Researcher: The target is a bacterial type II toxin-antitoxin system PemK/MazF family toxin: MTGSSDQPFIRRDVVLVNFLFSEETGSKRRPVLVLSSPEYHQGRQESVVAAVTSNTRRVLPGDLLMDDWEHAGLPLPSVVTGIIRTIKQGMIERKLGQVSDKDMANVEINLINTLGLKG

The starting antibody Fv, numbered sequentially along each chain, is: VH: QVQLVQSGAEVKKPGASVKVSCKAFGYTFIHFDIHWVRQAPGQGLEWVGWIDPDSGKTNYAQKFQGRVTMTRDTSISTAYMELSRLRSDDTAVYYCARGGYDDRILSIWGQGTMVTVSS VL: DIQMTQSPSSVSASVGDRVTIACRASESIDDELNWYQQRPGKAPQLLIYAASNLYSGVPSRFSGSGSGTDFTLTINSLQPEDFATYYCQQGKKEPLTFGGGTKLEIK

Computed backbone of the complex, before any changes:
Amino acid sequence: MTGSSDQPFIRRDVVLVNFLFSEETGSKRRPVLVLSSPEYHQGRQESVVAAVTSNTRRVLPGDLLMDDWEHAGLPLPSVVTGIIRTIKQGMIERKLGQVSDKDMANVEINLINTLGLKG
Amino acid sequence: QVQLVQSGAEVKKPGASVKVSCKAFGYTFIHFDIHWVRQAPGQGLEWVGWIDPDSGKTNYAQKFQGRVTMTRDTSISTAYMELSRLRSDDTAVYYCARGGYDDRILSIWGQGTMVTVSS
Amino acid sequence: DIQMTQSPSSVSASVGDRVTIACRASESIDDELNWYQQRPGKAPQLLIYAASNLYSGVPSRFSGSGSGTDFTLTINSLQPEDFATYYCQQGKKEPLTFGGGTKLEIK
């Protein structure tokens, strides 16, 4: 991706990621929330992200049911899950939007708890 | 309000081509794929393919590979599907639909464009 | 390709009835199953996504269940506007495939 935008993707961006397909799935795109800082992105090919899902029926500890999912550019009510991954920056196809200040603050609280960090 | 508005009905002879348009309203056009699905009279739904309006990347069902071309004009938020070398079994209503953030949930549909292929 | 089999192909029912429509995938699609309603002469409309999530504006008498290969759509207390054709669709892999449809007719 990179069609209409050459800007780097940054923390708080909700982006679509193209995971390499298996023959079972074909090309599959998933929304994720960029967690890592611009400084982290310098000099490397990786980004740290949280998975986003429209399956709102199962919200587990560490998951955030978004208040402002439409503001973030998502087409359905969505959850920022506690599933944290490292991906290659080149897997990011496009930016959908950014999470709201309120939702990001709650994501950050969840990350501190999930990772066992002292706040 | 989010909607997709398609061009009007077409009558074509075998061997001709048809180009159907799909104009998007109420959302950021380049954020989501546009899928095309057809329905022959009295029949079920058949997926034709998708276009990523940001990059212009496409993916077509094998059945249509070599006969279908999907394009878009981002300045007017419009997607197009062109089907060439028409034959009578291409007679169908052709729908455009917006994919979800995972590309495969067809949340918003156009009203359909009837394409009739007859000698 | 993943084949989607719907049953029954048609059903006659009365207003107030409970109707269940089945959809089976030829291989596991996890929960990546969507349901659409198509009224005569109209475009399909999304009812349920990811097997069990009700789309915005869809009445609560509609529900979906299942995972893996076997899925159901249930309509409780059928209303006159529910007489339509219903399609399932898998989103697990390309090409996207639809069930053959279930036509719900007034008895």

Modeller: All structures here, and all effects on binding, are computed rather than measured.

Researcher: Does heavy D54I with heavy Y101L bind better or worse than the starting sequence?

Modeller: Worse; predicted binding drops. Heavy D54 only grazes target R94, while heavy Y101 lies against target P31, T53, S54, L74 and P75 and hydrogen-bonds to the T53 and S54 backbone. The variant cannot be placed reliably, so the cause is unclear. The start remains the parent sequence.

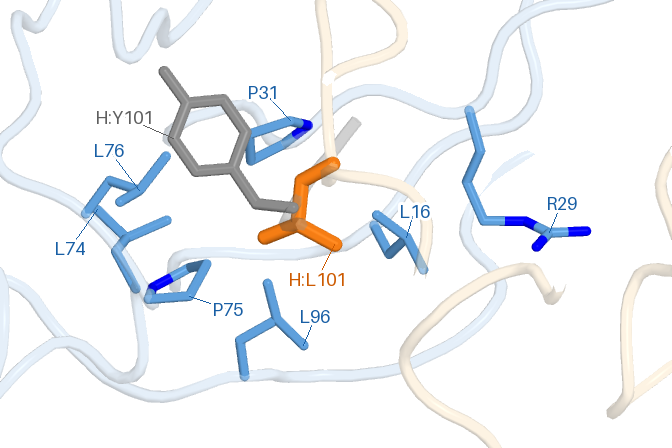
Heavy Y101L (old side chain gray, new orange) with target L16, R29, P31, L74, P75, L76 and L96 (blue). Throughout, dashed lines are the polar contacts of just the one model drawn; only those that persist from model to model count as bonds in the text.

Researcher: Is heavy D33V with heavy Y101L likely to harm binding?

Modeller: Yes, it is predicted to be harmful. Valine cannot keep heavy D33's salt bridge to target R29. That may matter, but the new arrangement is uncertain and neither change is isolated.

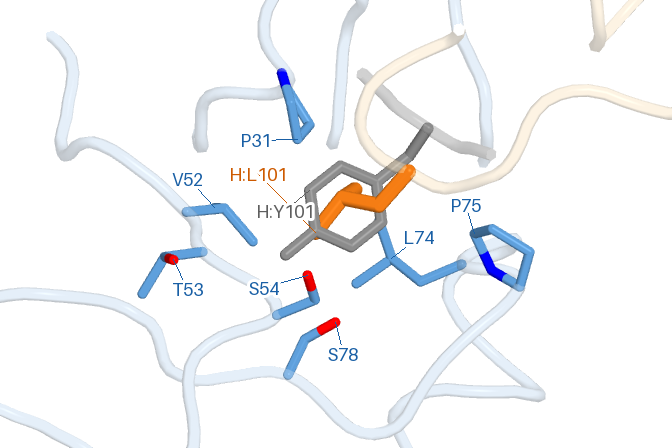
Heavy Y101L with target P31, T53, S54, L74 and P75.

Researcher: What do heavy Y101P and light K93N do to target engagement?

Modeller: Much weaker engagement is expected, with no dependable structure. Light K93 originally rests against target E24 and T25. Proline removes the aromatic ring at heavy 101 and restricts the backbone, possibly distorting CDR-H3.

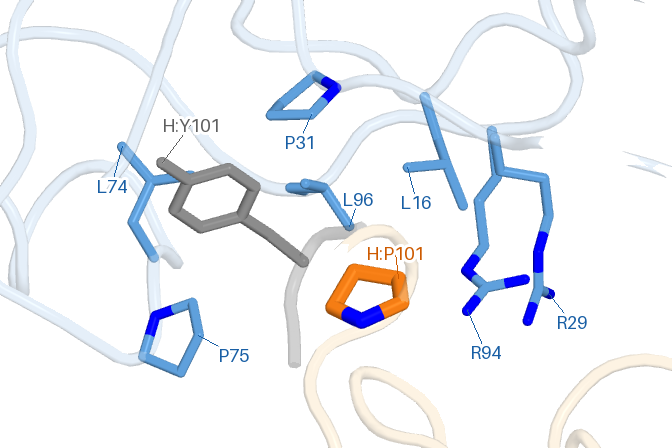
Heavy Y101P with target L16, P31, L74, P75 and L96.

Researcher: Is heavy Y101S with light Y55E better or worse?

Modeller: Worse; modelled binding falls. The new contacts are uncertain, but serine offers little nonpolar surface, and glutamate puts a charge where light Y55 meets target L76. Either could suit this hydrophobic patch poorly.

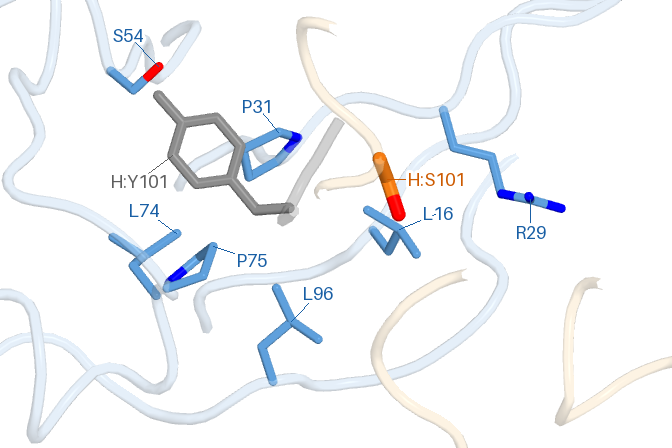
Heavy Y101S with target L16, P31, S54, L74 and P75.

Researcher: Would heavy D52Y with heavy K57Y hurt?

Modeller: Yes, the predicted harm is large. In CDR-H2, D52 forms salt bridges with target R29 and R94, while heavy K57 just brushes target N18. Lost charge pairing or added bulk could be responsible, though no trustworthy pose emerges.

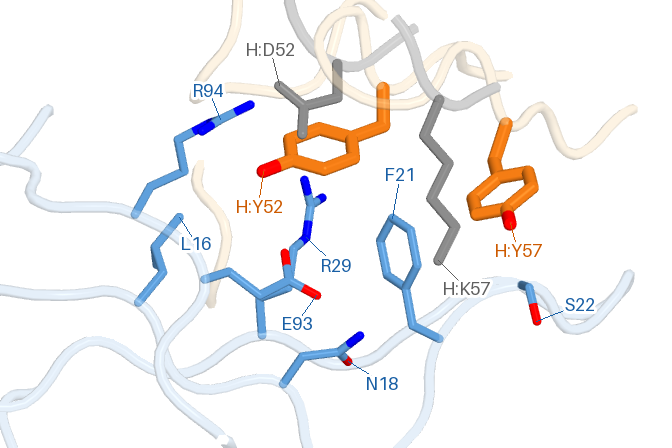
Heavy D52Y and K57Y with target N18, R29, E93 and R94.

Researcher: Predict the consequence of heavy G100A with heavy Y101L.

Modeller: Engagement is predicted to strengthen, and this becomes the parent sequence. Heavy G100 hardly reaches target P75, whereas alanine's methyl packs against P75 and L76. Leucine keeps contact with target P31 and S54 but gives up tyrosine's other packing and hydrogen bonds. Heavy R104 also loses its bond to the target T25 backbone. Since Y101L loses with other partners, alanine plausibly tips the balance, though it is never tested alone.

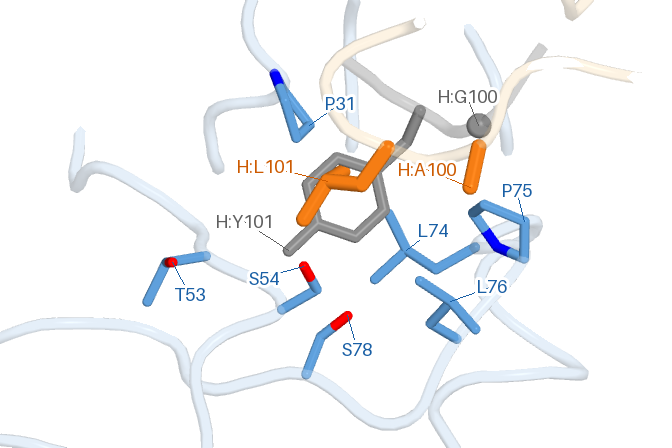
Heavy G100A and Y101L with target P31, S54, P75 and L76.

Researcher: I'm considering ordering heavy D103R with light E32K. Better or worse than the parent sequence?

Modeller: Better; computed binding improves, and both carry forward. Heavy D103's salt bridge to target R29 goes, as does light E32's faint contact with target K28, and neither replacement holds a steady contact.

The binder shifts, so light Y49 gains hydrogen bonds to the target S54 and P77 backbone and packs against P77. Meanwhile heavy H31 loses its backbone bond to target R94, and target R29 loses its bridge to heavy D33 and its packing with heavy D52. The new seating may explain the gain.

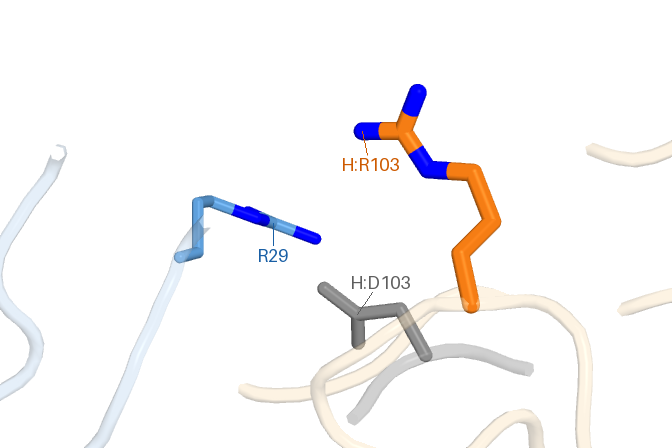
Heavy D103R with target R29.

Researcher: Is heavy R104G likely to be harmful?

Modeller: No, it is predicted to help, and it is kept. Arginine only skims target T25, and glycine has no stable contact, while heavy V2 gains packing against target E70. Removing a long, little-used side chain may let the loop settle.

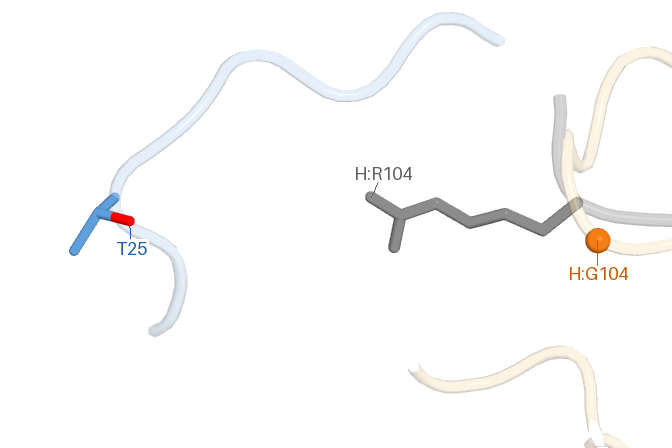
Heavy R104G with target T25.

Researcher: What follows from restoring tyrosine with heavy L101Y?

Modeller: Weaker predicted engagement, so leucine stays. It now sits against target L16, P31, P75 and L96. Tyrosine trades L96 for L74, while heavy F32 picks up target L96. This trial isolates the position, suggesting that branched leucine fits the patch better in the present loop and pose.

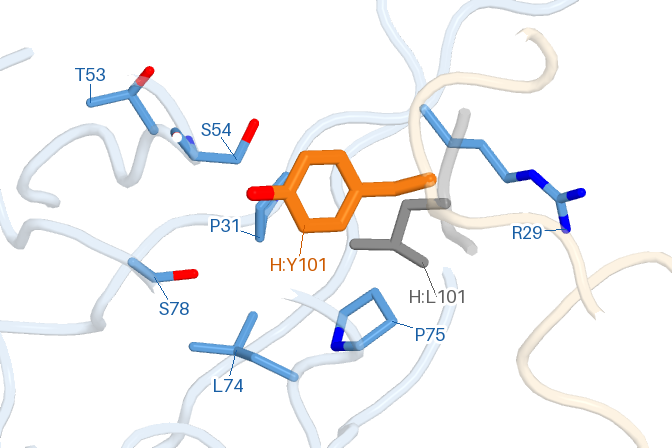
Heavy L101Y with target R29, P31, L74 and P75.

Researcher: Does heavy F32Y with heavy R103P bind better or worse?

Modeller: Far worse, by prediction. In the parent sequence, heavy F32 contacts target P75 and heavy R103 lies near the like-charged target R29. The added hydroxyl might fit poorly, or proline might strain the loop; without a reliable structure, both are guesses.

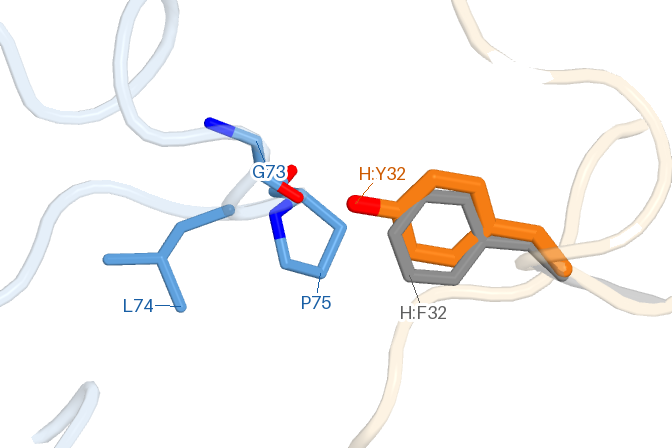
Heavy F32Y, overlaid on the parent sequence's pose, with target G73, L74 and P75.

Researcher: Are light Y49F and S52T likely to harm binding?

Modeller: Yes, a large loss is predicted. Phenylalanine preserves packing against target S54, L76 and P77 but lacks the hydroxyl for the backbone hydrogen bonds. Threonine loses serine's hydrogen bond to target R57 and most of that contact. Polar contacts seem important here, though the changes are not separated.

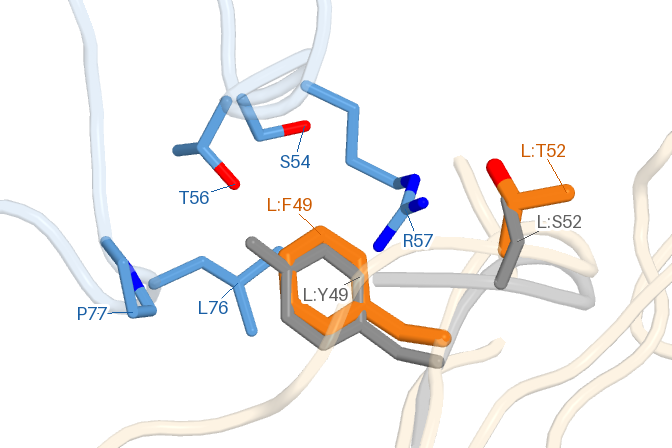
Light Y49F and S52T with target S54, R57, L76 and P77.

Researcher: How would heavy S107W with light Y49V affect engagement?

Modeller: It is expected to weaken greatly, and the complex is uncertain. Heavy S107 sits at the fringe of target P75 and L76, where tryptophan might crowd the interface. Valine lacks both the ring and the hydroxyl that light Y49 uses.

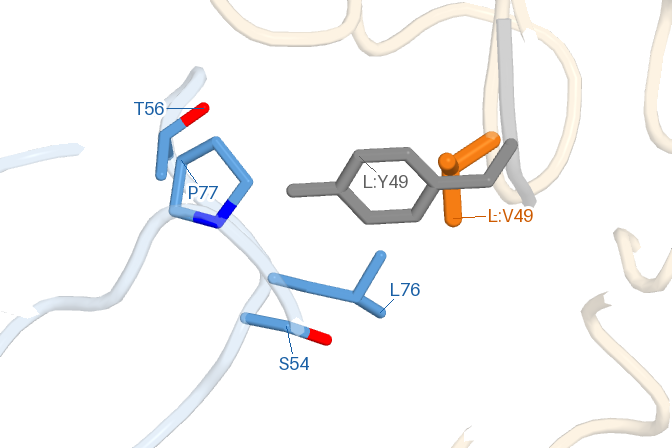
Light Y49V, overlaid on the parent sequence's pose, with target S54, T56, L76 and P77.

Researcher: Is heavy G99S with heavy L101Y better or worse?

Modeller: Far worse; predicted binding drops sharply. Neither residue at heavy 99 steadily touches the target. Tyrosine loses target L96, although its backbone bonds to target R29 and heavy H31's backbone bonds to target R94. The contacts don't explain why the drop exceeds that of L101Y alone; perhaps the loop needs glycine's flexibility.

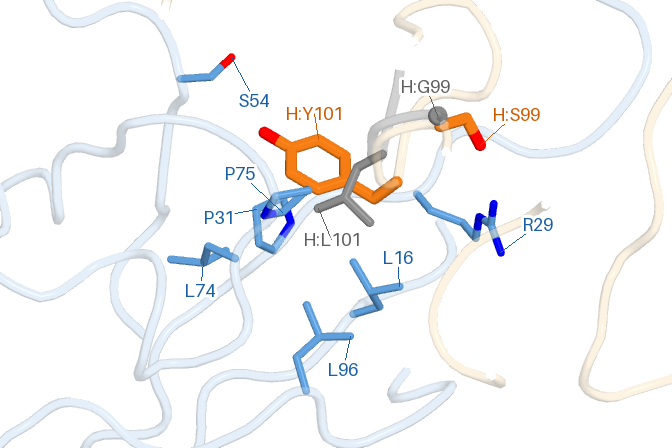
Heavy G99S and L101Y with target L16, R29, P31, P75 and L96.

Researcher: Would heavy L101Y with heavy R103D be harmful?

Modeller: Yes, according to the prediction. Aspartate replaces a repulsion near target R29 with a salt bridge to target R30. However, tyrosine again swaps target L96 for L74, light K32 comes near the like-charged target R30, and heavy V2 leaves target E70. The bridge apparently cannot compensate.

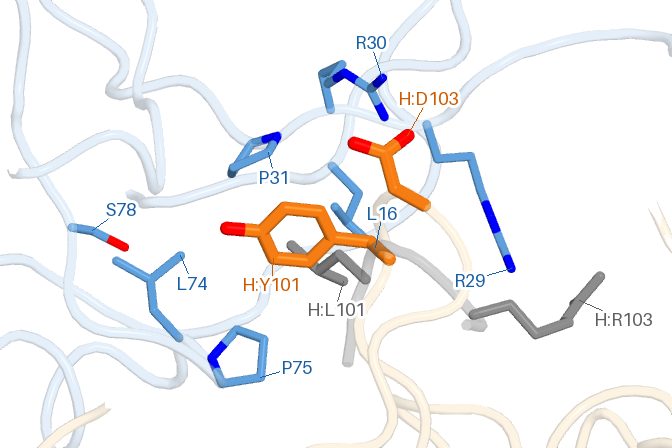
Heavy L101Y and R103D with target R29, R30, P31, L74 and P75.

Researcher: Predict the effect of heavy D33V with light S52A.

Modeller: Stronger engagement is expected, and both join the parent sequence. Heavy 33 now has no lasting contact as either residue. Alanine keeps packing against target R57 but loses serine's hydrogen bond, while neighbouring light N53 gains both packing and a hydrogen bond with R57. Heavy R103's repulsion with target R29 also disappears. Either change could contribute.

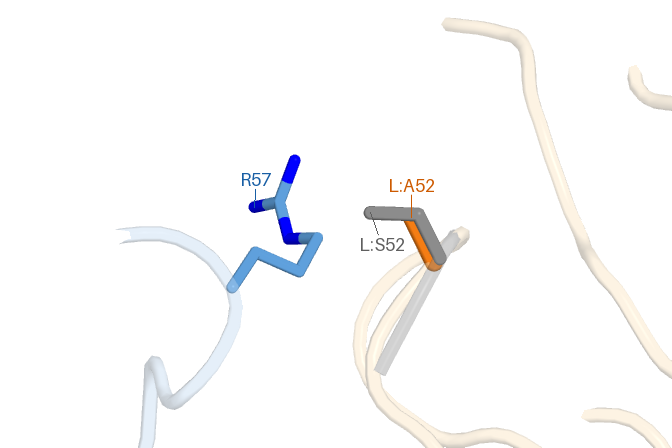
Light S52A with target R57.

Researcher: Does light A52K with light N53Q bind better or worse?

Modeller: Worse; computed binding drops. Both positions still lie against target R57, and glutamine keeps asparagine's bond to the target T56 backbone. It adds packing against target N55 and hydrogen-bonds there instead of to R57. That exchange, or lysine's positive charge beside an arginine, may be the cost.

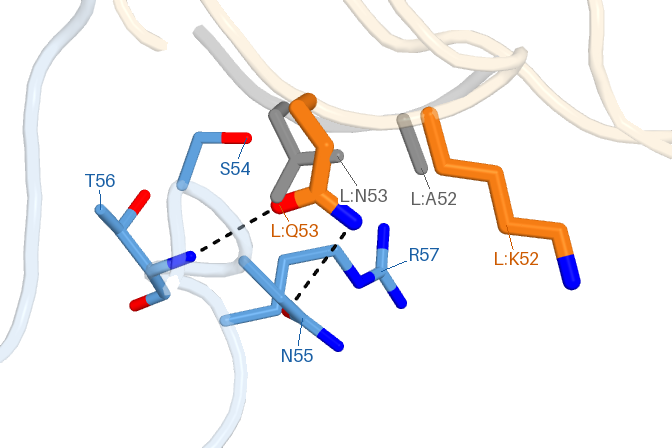
Light A52K and N53Q with target S54, N55, T56 and R57.

Researcher: Is heavy L101V with light Y49V likely to hurt?

Modeller: Yes, severe harm is predicted. Heavy V101 no longer reaches target L96. Light V49 retains only target L76, losing the packing and hydrogen bonds at S54 and P77, and light N53 loses its bond to target R57. Valine appears too short at these sites.

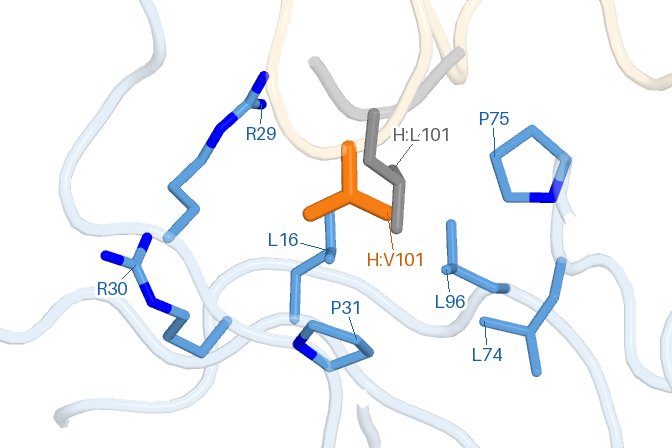
Heavy L101V with target L16, P31, P75 and L96.

Researcher: Which design is best overall?

Modeller: The one combining heavy D33V, G100A, Y101L, D103R and R104G with light E32K and S52A, predicted to bind far better than the start: VH: QVQLVQSGAEVKKPGASVKVSCKAFGYTFIHFVIHWVRQAPGQGLEWVGWIDPDSGKTNYAQKFQGRVTMTRDTSISTAYMELSRLRSDDTAVYYCARGALDRGILSIWGQGTMVTVSS VL: DIQMTQSPSSVSASVGDRVTIACRASESIDDKLNWYQQRPGKAPQLLIYAAANLYSGVPSRFSGSGSGTDFTLTINSLQPEDFATYYCQQGKKEPLTFGGGTKLEIK

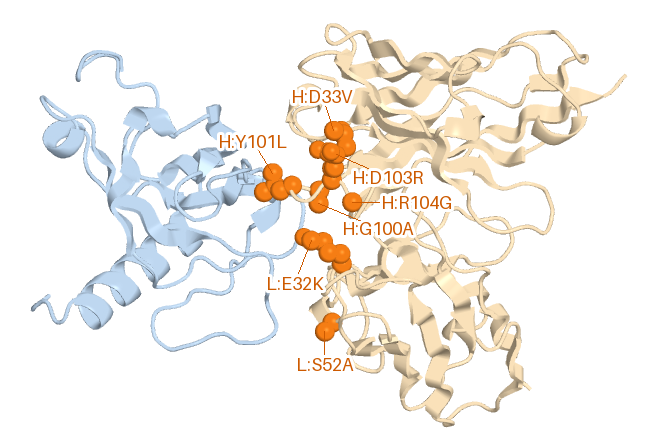
The final complex, with the target pale blue, the binder pale orange and side chains that differ from the start as orange spheres.

Researcher: What does this target want from a binder?

Modeller: The predictions favor nonpolar cover over target P75 and L76, supplied by heavy F32, A100 and I105 and light Y55. With that small alanine beside it, leucine at heavy 101 reaches target L16, P31 and L96. They also favor tyrosine at light framework position 49, bonding to the target S54 and P77 backbone, and a small light 52 beside asparagine at light 53 for target R57. Heavy D54 pairs with target R94, while the original salt bridges to target R29 appear dispensable in the shifted pose.

In this setting, they disfavor returning tyrosine to heavy 101 and prefer glycine to arginine at heavy 104. On the less certain evidence of paired changes, they also disfavor replacing light Y49 or heavy G99, shrinking heavy L101, putting proline at heavy 101 or 103, and placing lysine beside target R57.